Nanobody swaps against an FHA domain-containing protein

The target is an FHA domain-containing protein from Cytophagales, and the binder is a nanobody.

Target sequence: MKIVTVGRSAENNIILFDDKVSGKHASLTLTNNDEYYVQDFNSTNGTYVNDHKISNEPFRLMPQDVVKVGQTIIPWQTYLSESFKPQDTFTIKQSAEEEN
Starting nanobody: QVQLQESGGGLVQPGGSLRLSCAASGLISSIIAMGWFRQAPGKEREFVAMIYVSDGYTDYADSVKGRFTISRDNGKNTVYLQMDSLKPEDTAVYYCAAVGPSRRPIIDRDGFDSWGQGTQVTVSS

Modelled complex:
Amino acid sequence: MKIVTVGRSAENNIILFDDKVSGKHASLTLTNNDEYYVQDFNSTNGTYVNDHKISNEPFRLMPQDVVKVGQTIIPWQTYLSESFKPQDTFTIKQSAEEEN
Amino acid sequence: QVQLQESGGGLVQPGGSLRLSCAASGLISSIIAMGWFRQAPGKEREFVAMIYVSDGYTDYADSVKGRFTISRDNGKNTVYLQMDSLKPEDTAVYYCAAVGPSRRPIIDRDGFDSWGQGTQVTVSS
């Protein structure tokens, strides 16, 4: 099971710099049965799947679904891929570059 | 391009206070958020605090909540980190960082794309 949190707070795995996004806005889940879910944490402006606002219950995602958090469309498929880690393509070798 | 310059570091006794400043220059109208990170010897750089430019939303690492306060000077592109009740564990190089425009969501603390050179804070008797 893989869980990725999304929000304005730096404590999230995915930080969205969007003033329509709550501190802890939503989570994305990949279950052990290879199912994808999004869950809104009662955010101020909501989470949308294909332009439809979802509730605070887990919502099953299909690979082609478009997820919007606040004003930001997120690439949720990438975040839940087996090869992606929260610190992958955006974070690798940051400390080494700082020492150079 | 945004340039960041930290100041205010130094040596202080446990329980003491310091105020760090970070002045931003260059393409400052593009700054979305500014913040502070720190790195102790032999450790990875860790998040300390940040503030959003648009609405002043602030966030802090659990280890500094209640002791540190981030603020921003209206009309200037300067952020401050007021550090109170300092502990030896707070000893580190403190870096100012800024977030510019991005087409991609920022993952973890690595979305900060501009960094200062750092200022040393040492808490020791």

The structures here are predicted, and every verdict on binding is computed from the interfaces in those models, not measured. Residues are numbered straight along each chain.

1. True or false: the Y52F variant, changed in the binder's second binding loop (CDR2), would outperform the starting design in binding the target. Result: True, it is predicted to outperform it, so F52 is carried forward into the working design. The starting design has no reliable modelled pose, so what Y52 did there is unknown. In the new model, F52 rests against the target's R8 and F17. The swap removes only a hydroxyl group, and a plausible reading is that a purely nonpolar ring is better suited to lying against F17.

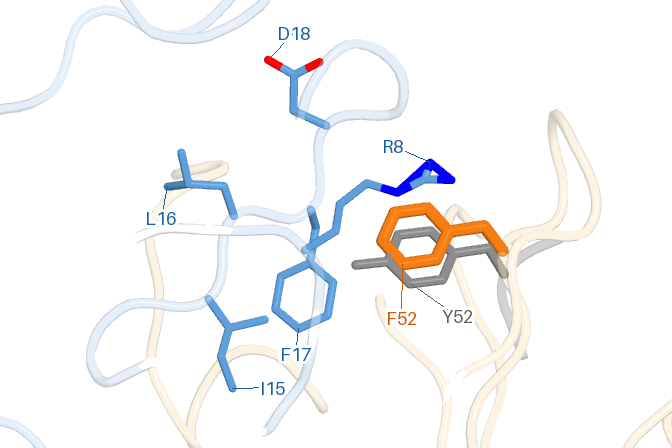
Close-up of Y52F, with the old side chain gray, the new one orange and the target's R8, I15, L16, F17 and D18 blue. Throughout, dashed lines are the polar contacts of just the one model drawn; the text follows the consensus of the predictions, so the two can differ.

2. Is the variant with Y57E in CDR2 and P105L in the third binding loop (CDR3) going to bind the target worse? Result: Yes, much worse by prediction, and the working design stays as it was. There, Y57 lies against the target's R8 and P105 against its T72. The variant gives no trustworthy pose, so its contacts can't be read. Glutamate could in principle attract the positive R8, but it has no aromatic ring, and that loss probably matters more. The round can't divide the blame between the two swaps.

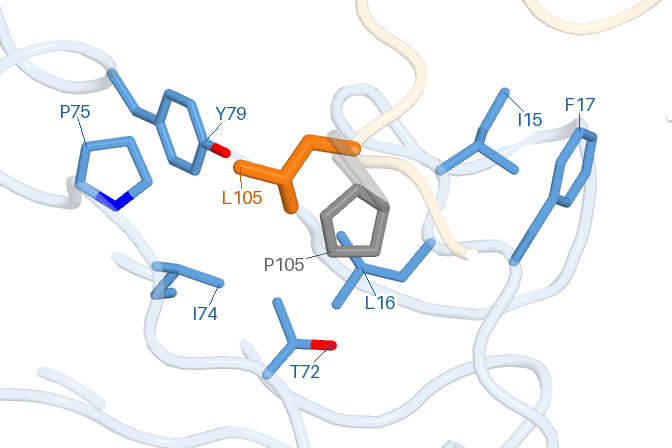
Close-up of P105L, with the target's I15, L16, F17, T72, I74, P75 and Y79.

3. Could I trouble you to assess whether I32H, in the first binding loop (CDR1), together with P105V in CDR3, turns this nanobody into a better or a worse binder? Result: A worse binder, by prediction, so neither swap is kept. In the working design, I32 only grazes the target's F17, while P105 sits against T72. No dependable pose comes back for the variant. Histidine is more polar than isoleucine, which may suit the neighbourhood of F17 less well, but the contacts don't settle which swap does the harm.

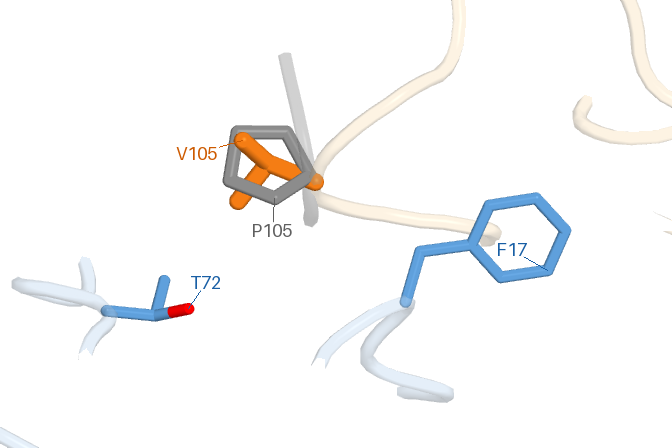
Close-up of P105V, with the target's F17 and T72.

4. Does pairing F52I in CDR2 with R109V in CDR3 favour binding or disfavour it? Result: It is predicted to disfavour it, and the working design keeps F52 and R109. F52 covers the target's R8 and F17, and R109 lies along F90. The variant's pose is too uncertain to show what replaces those contacts. Isoleucine is nonpolar but has no ring, so greasiness alone may not be enough at position 52. Valine is also much shorter than arginine, and the two effects can't be separated here.

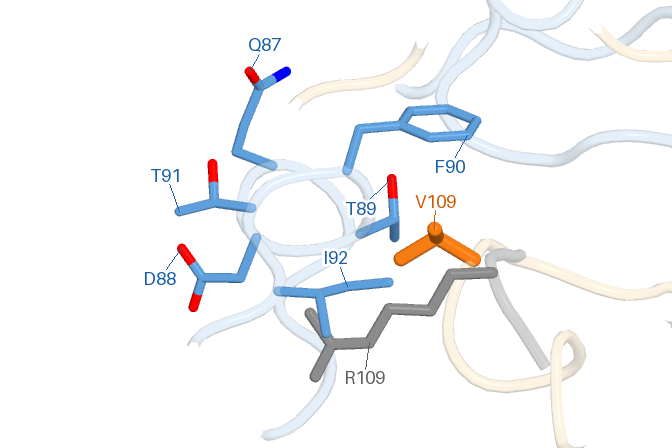
Close-up of R109V, with the target's Q87, D88, T89, F90, T91 and I92.

5. True or false: the variant carrying Y57E in CDR2 and I107Y in CDR3 would outperform the working design in binding the target. Result: False, it is expected to underperform by a wide margin, and both swaps are dropped. Y57 rests on the target's R8, while I107 makes only slight contact with I15 and F17. The model of the variant is not settled enough to read. As in round 2, an aromatic ring is lost at position 57, the likelier source of trouble, though the bulkier I107Y may contribute.

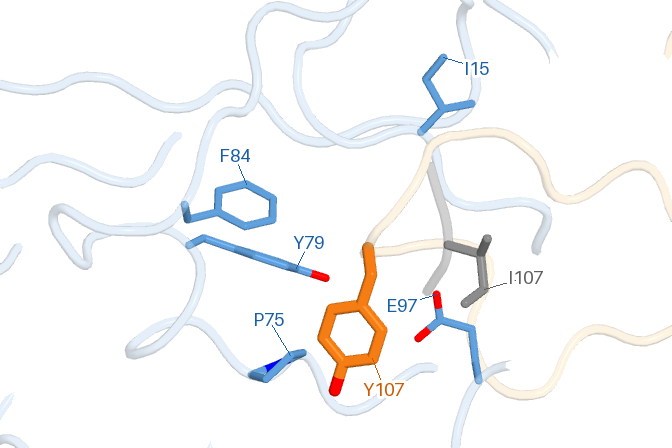
Close-up of I107Y, with the target's I15, P75, Y79, F84 and E97.

6. Is the variant with Y57N in CDR2 and G111S in CDR3 going to bind the target worse? Result: Yes, far worse by prediction, so the working design is unchanged. Y57 gives up its place against the target's R8, and G111 had only a faint touch on F17. No clear pose emerges for the variant. Asparagine is small, polar and uncharged, so the result fits the idea that position 57 needs a ring, though G111S came along and isn't tested alone.

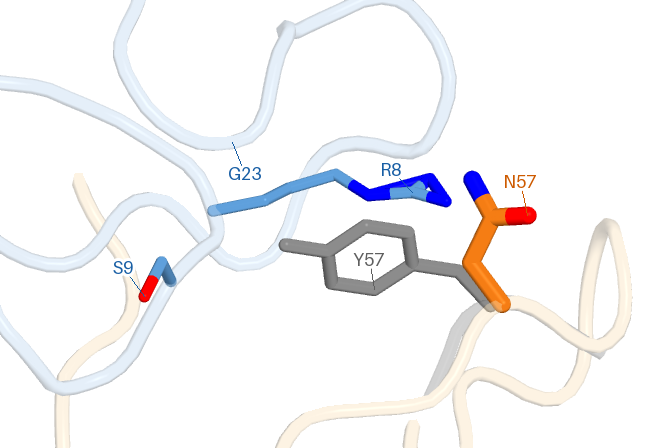
Close-up of Y57N, the variant laid onto the earlier design's pose, with the target's R8, S9 and G23.

7. Could I trouble you to assess whether I107K and D113E, both in CDR3, turn this nanobody into a better or a worse binder? Result: A worse binder, the prediction says, and neither swap is carried forward. I107 lightly touches the target's I15 and F17, and D113 has no steady contact with the target. The variant's placement is unclear. D113E keeps the negative charge, whereas I107K puts a positive charge near two nonpolar residues, so the lysine is the more likely problem, though not a proven one.

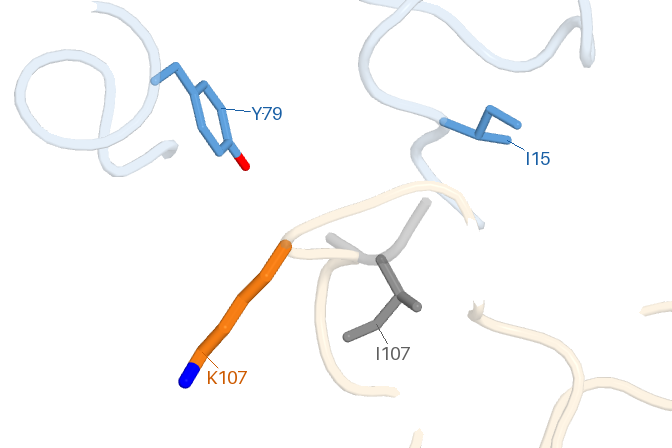
Close-up of I107K, the variant laid onto the earlier design's pose, with the target's I15 and Y79.

8. Does combining M50D with F52M, both in CDR2, favour binding or disfavour it? Result: It strongly disfavours it, by prediction, and the working design keeps M50 and F52. M50 sits against the target's S9 and A10, next to F52's contacts with R8 and F17. Nothing reliable can be read from the variant's pose. One swap trades a nonpolar side chain for a charged one beside A10, and the other gives up a ring, so either or both could be costly.

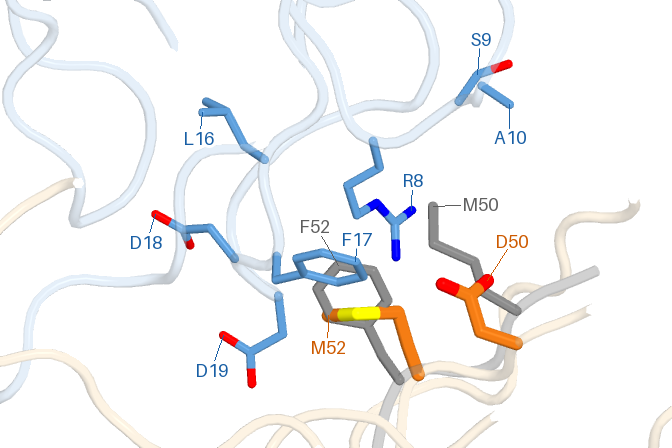
Close-up of F52M and M50D, with the target's R8, S9, A10, L16, F17, D18 and D19.

9. True or false: the variant with S54N and Y57K, both in CDR2, would outperform the working design in binding the target. Result: False, it is predicted to fall far short, and both swaps are left behind. S54 hydrogen-bonds to the target's D19, and Y57 lies against R8. The variant has no well-defined pose. Lysine lacks a ring and would also bring a positive charge towards the positive R8, a likely penalty. What S54N does by itself remains open.

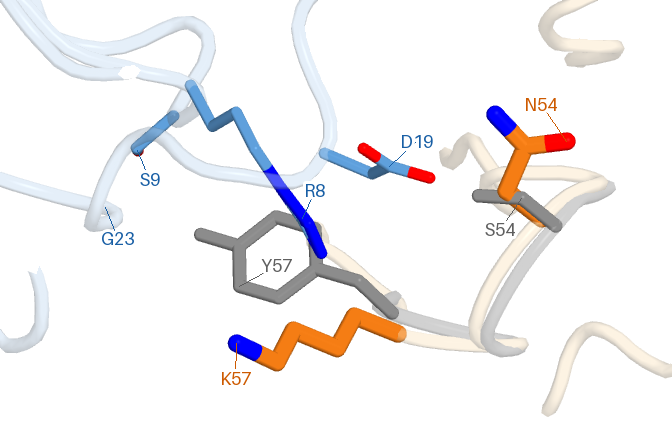
Close-up of Y57K and S54N, the variant laid onto the earlier design's pose, with the target's R8, S9, D19 and G23.

10. Is the variant with A33T in CDR1 and D108V in CDR3 going to bind the target worse? Result: No, better by prediction, and T33 and V108 both join the working design. Position 33 rests on the target's F17 before and after. D108 had loose contact with I15, F17, Q87 and F90, while V108 settles against F84. Replacing a charge with a nonpolar side chain plausibly suits these largely nonpolar surroundings, though the pair was never split. One drawback appears: the binder's D62 now lies near E11, another negative charge.

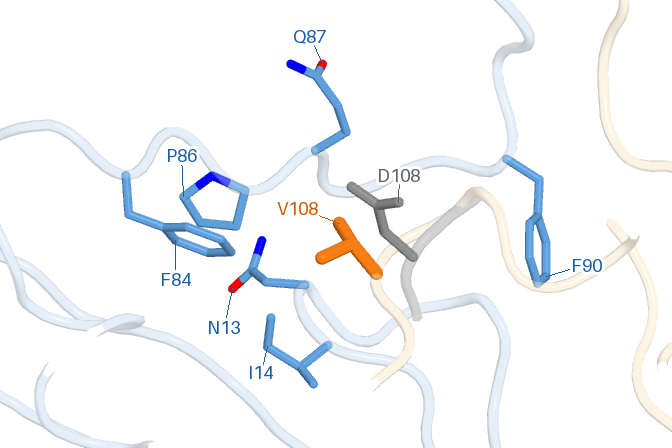
Close-up of D108V, with the target's N13, I14, F84, P86, Q87 and F90.

11. Could I trouble you to assess whether Y57E in CDR2, this time on its own, turns this nanobody into a better or a worse binder? Result: A much worse binder, by prediction, and Y57 stays. The tyrosine's contact with the target's R8 is replaced by a pose too uncertain to interpret. With no second swap to share the blame, the loss belongs to this position. Opposite charge to R8 evidently doesn't make up for the missing ring in the predictions.

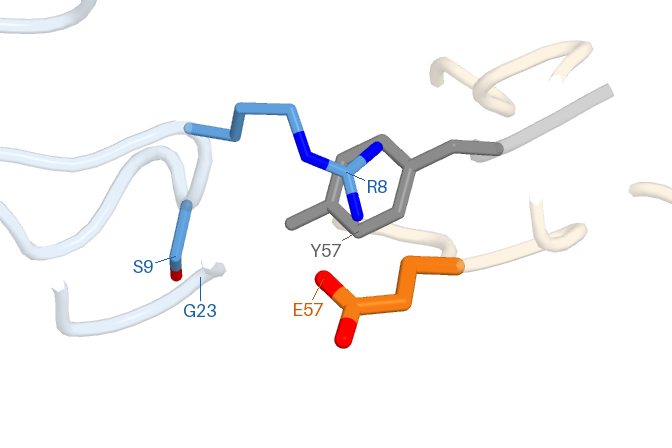
Close-up of Y57E, with the target's R8, S9 and G23.

12. Does pairing Y57W in CDR2 with R109H in CDR3 favour binding or disfavour it? Result: It is predicted to favour it, so W57 and H109 enter the working design. Y57 touched only the target's R8, whereas W57 covers R8, S9 and G23, as its larger ring system might allow. R109 lay against Q87 and F90; H109 lies against Q87 and T89 and hydrogen-bonds to the backbone of Q87. The gain comes despite losing a salt bridge between the binder's K65 and the target's E11.

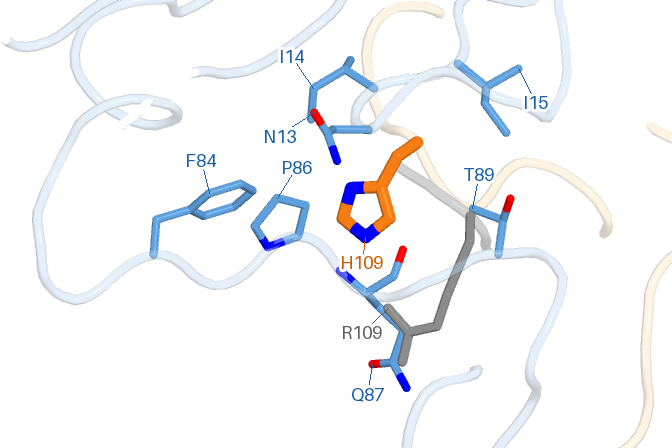
Close-up of R109H, the old binder laid onto the new pose, with the target's N13, I14, I15, F84, P86, Q87 and T89.

13. True or false: the W57Y variant, changed in CDR2, would outperform the working design in binding the target. Result: False, it is predicted to underperform, and W57 remains. The tyrosine again reaches only the target's R8, giving up S9 and G23. The modelled pose also shifts, and H109 no longer lies against Q87. This single swap suggests that the wider tryptophan earns its place once H109 is present.

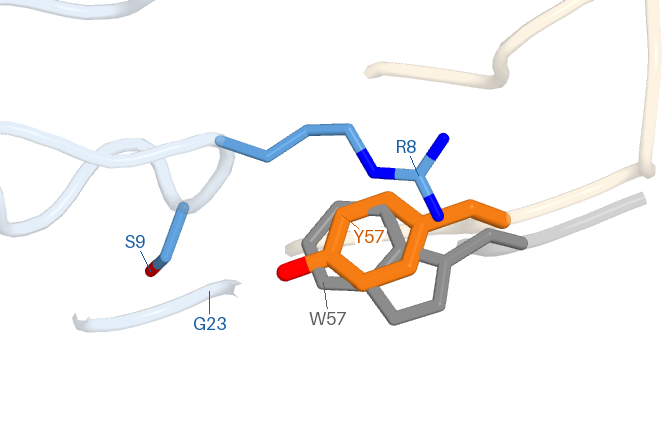
Close-up of W57Y, with the target's R8, S9 and G23.

14. Is the variant with I106G and I107T, neighbours in CDR3, going to bind the target worse? Result: No, better by prediction, and both swaps are carried forward. On paper much is lost: I106 lay on the target's F17, and I107 lay on L16, T72 and I74 while its backbone hydrogen-bonded to Y79. Now G106 forms a backbone-to-backbone hydrogen bond with I73, and T107 barely meets T72 and I73. The pose shifts: H109 leaves Q87 to lie on F17 and hydrogen-bond to its backbone, and W115 loses I92. Smaller side chains may let the loop settle differently, but the contacts don't fully explain the gain.

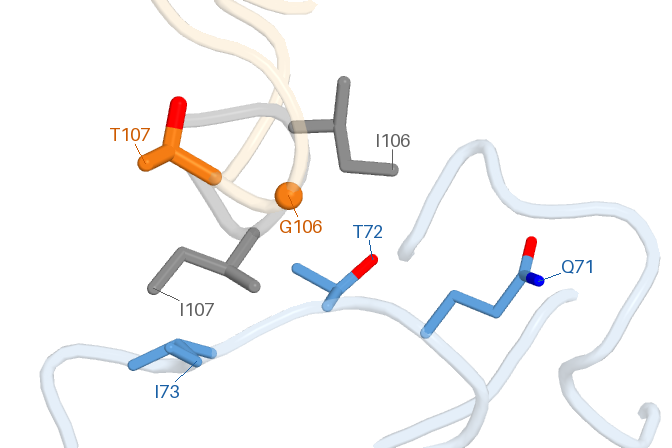
Close-up of I107T and I106G, the old binder laid onto the new pose, with the target's Q71, T72 and I73.

15. Could I trouble you to assess whether D55Y in CDR2 turns this nanobody into a better or a worse binder? Result: A far worse binder, by prediction, so D55 stays. It forms a salt bridge with the target's R8, though it also sits near the like-charged D19. The variant's pose can't be trusted in detail. Tyrosine can't supply the negative charge that pairs with R8, which is the likely reason for the drop.

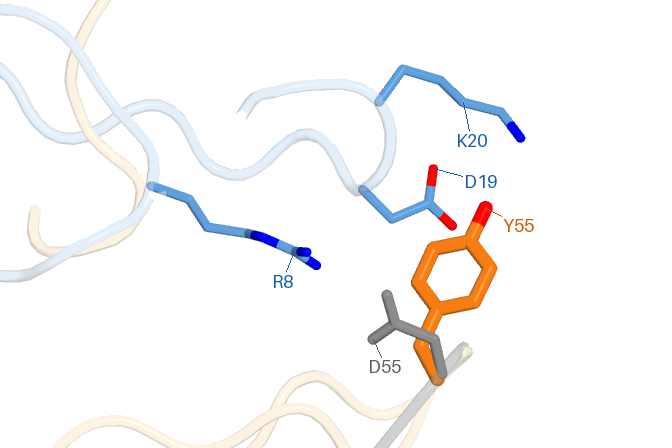
Close-up of D55Y, the variant laid onto the earlier design's pose, with the target's R8, D19 and K20.

16. Does combining F52D with D55S, both in CDR2, favour binding or disfavour it? Result: It is predicted to disfavour it heavily, and neither swap is kept. F52 covers the target's R8 and F17, and D55 holds its salt bridge to R8. The variant has no firm pose. Moving the negative charge to position 52 sacrifices the ring there, and serine leaves 55 uncharged, so both losses may count.

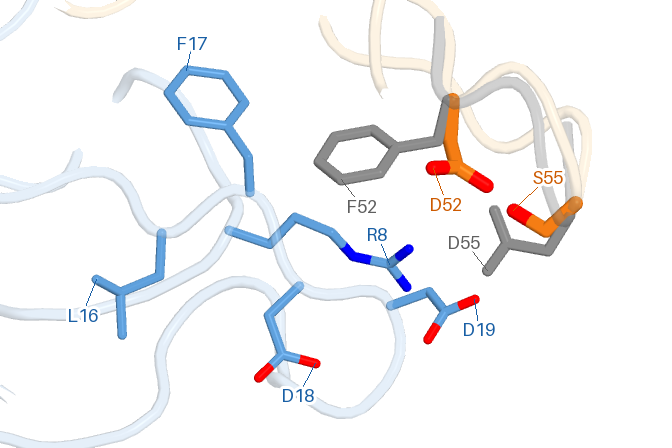
Close-up of F52D and D55S, the variant laid onto the earlier design's pose, with the target's R8, L16, F17, D18 and D19.

The best design overall is the one from round 14, carrying Y52F, A33T, D108V, Y57W, R109H, I106G and I107T. It is predicted to bind far better than the starting design, with a confident modelled interface.

Final nanobody: QVQLQESGGGLVQPGGSLRLSCAASGLISSIITMGWFRQAPGKEREFVAMIFVSDGWTDYADSVKGRFTISRDNGKNTVYLQMDSLKPEDTAVYYCAAVGPSRRPGTVHDGFDSWGQGTQVTVSS

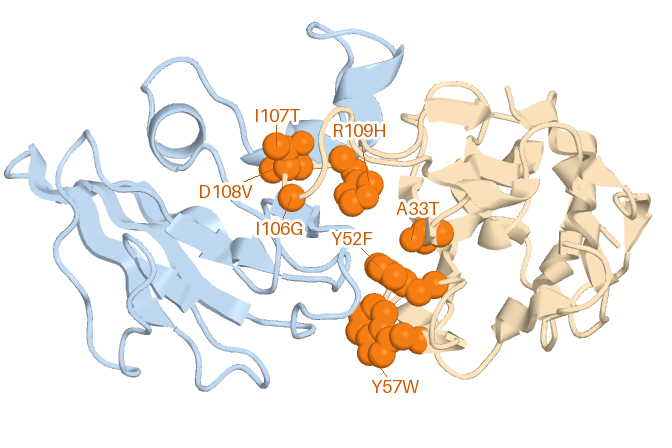
The whole final complex, with the target pale blue, the binder pale orange and the side chains that differ from the start shown as orange spheres.

What does this target want from a binder? The predictions favor a CDR2 built around the target's R8 and F17. Position 57 needs an aromatic side chain, preferably tryptophan; glutamate fails there even alone, and asparagine and lysine fail in company. Position 52 favors phenylalanine: losing tyrosine's hydroxyl helps, while isoleucine, methionine and aspartate all appear in losing pairs. Position 55 should stay aspartate, to pair with R8. M50 beside S9 and A10, and S54 bonded to D19, are worth keeping, though their replacements were tried only alongside other swaps.

Elsewhere, T33, V99, H109 and F112 gather on F17, with F112 also reaching F90, and V108 lies on L16 and I74. These spots call for mostly nonpolar or aromatic side chains, with H109 adding a hydrogen bond. G106 and T107 do well as a pair, so small residues are reasonable there, but their separate shares are unknown. D59, bonded to S9 and the backbone of A10, and K65, paired with E11, add polar anchors.

What to avoid is trading the rings at 52 or 57 for charged or ringless side chains, removing the negative charge at 55, or adding negative charge near E11 and D19. Proline 105 is best left alone until its replacements are tested singly.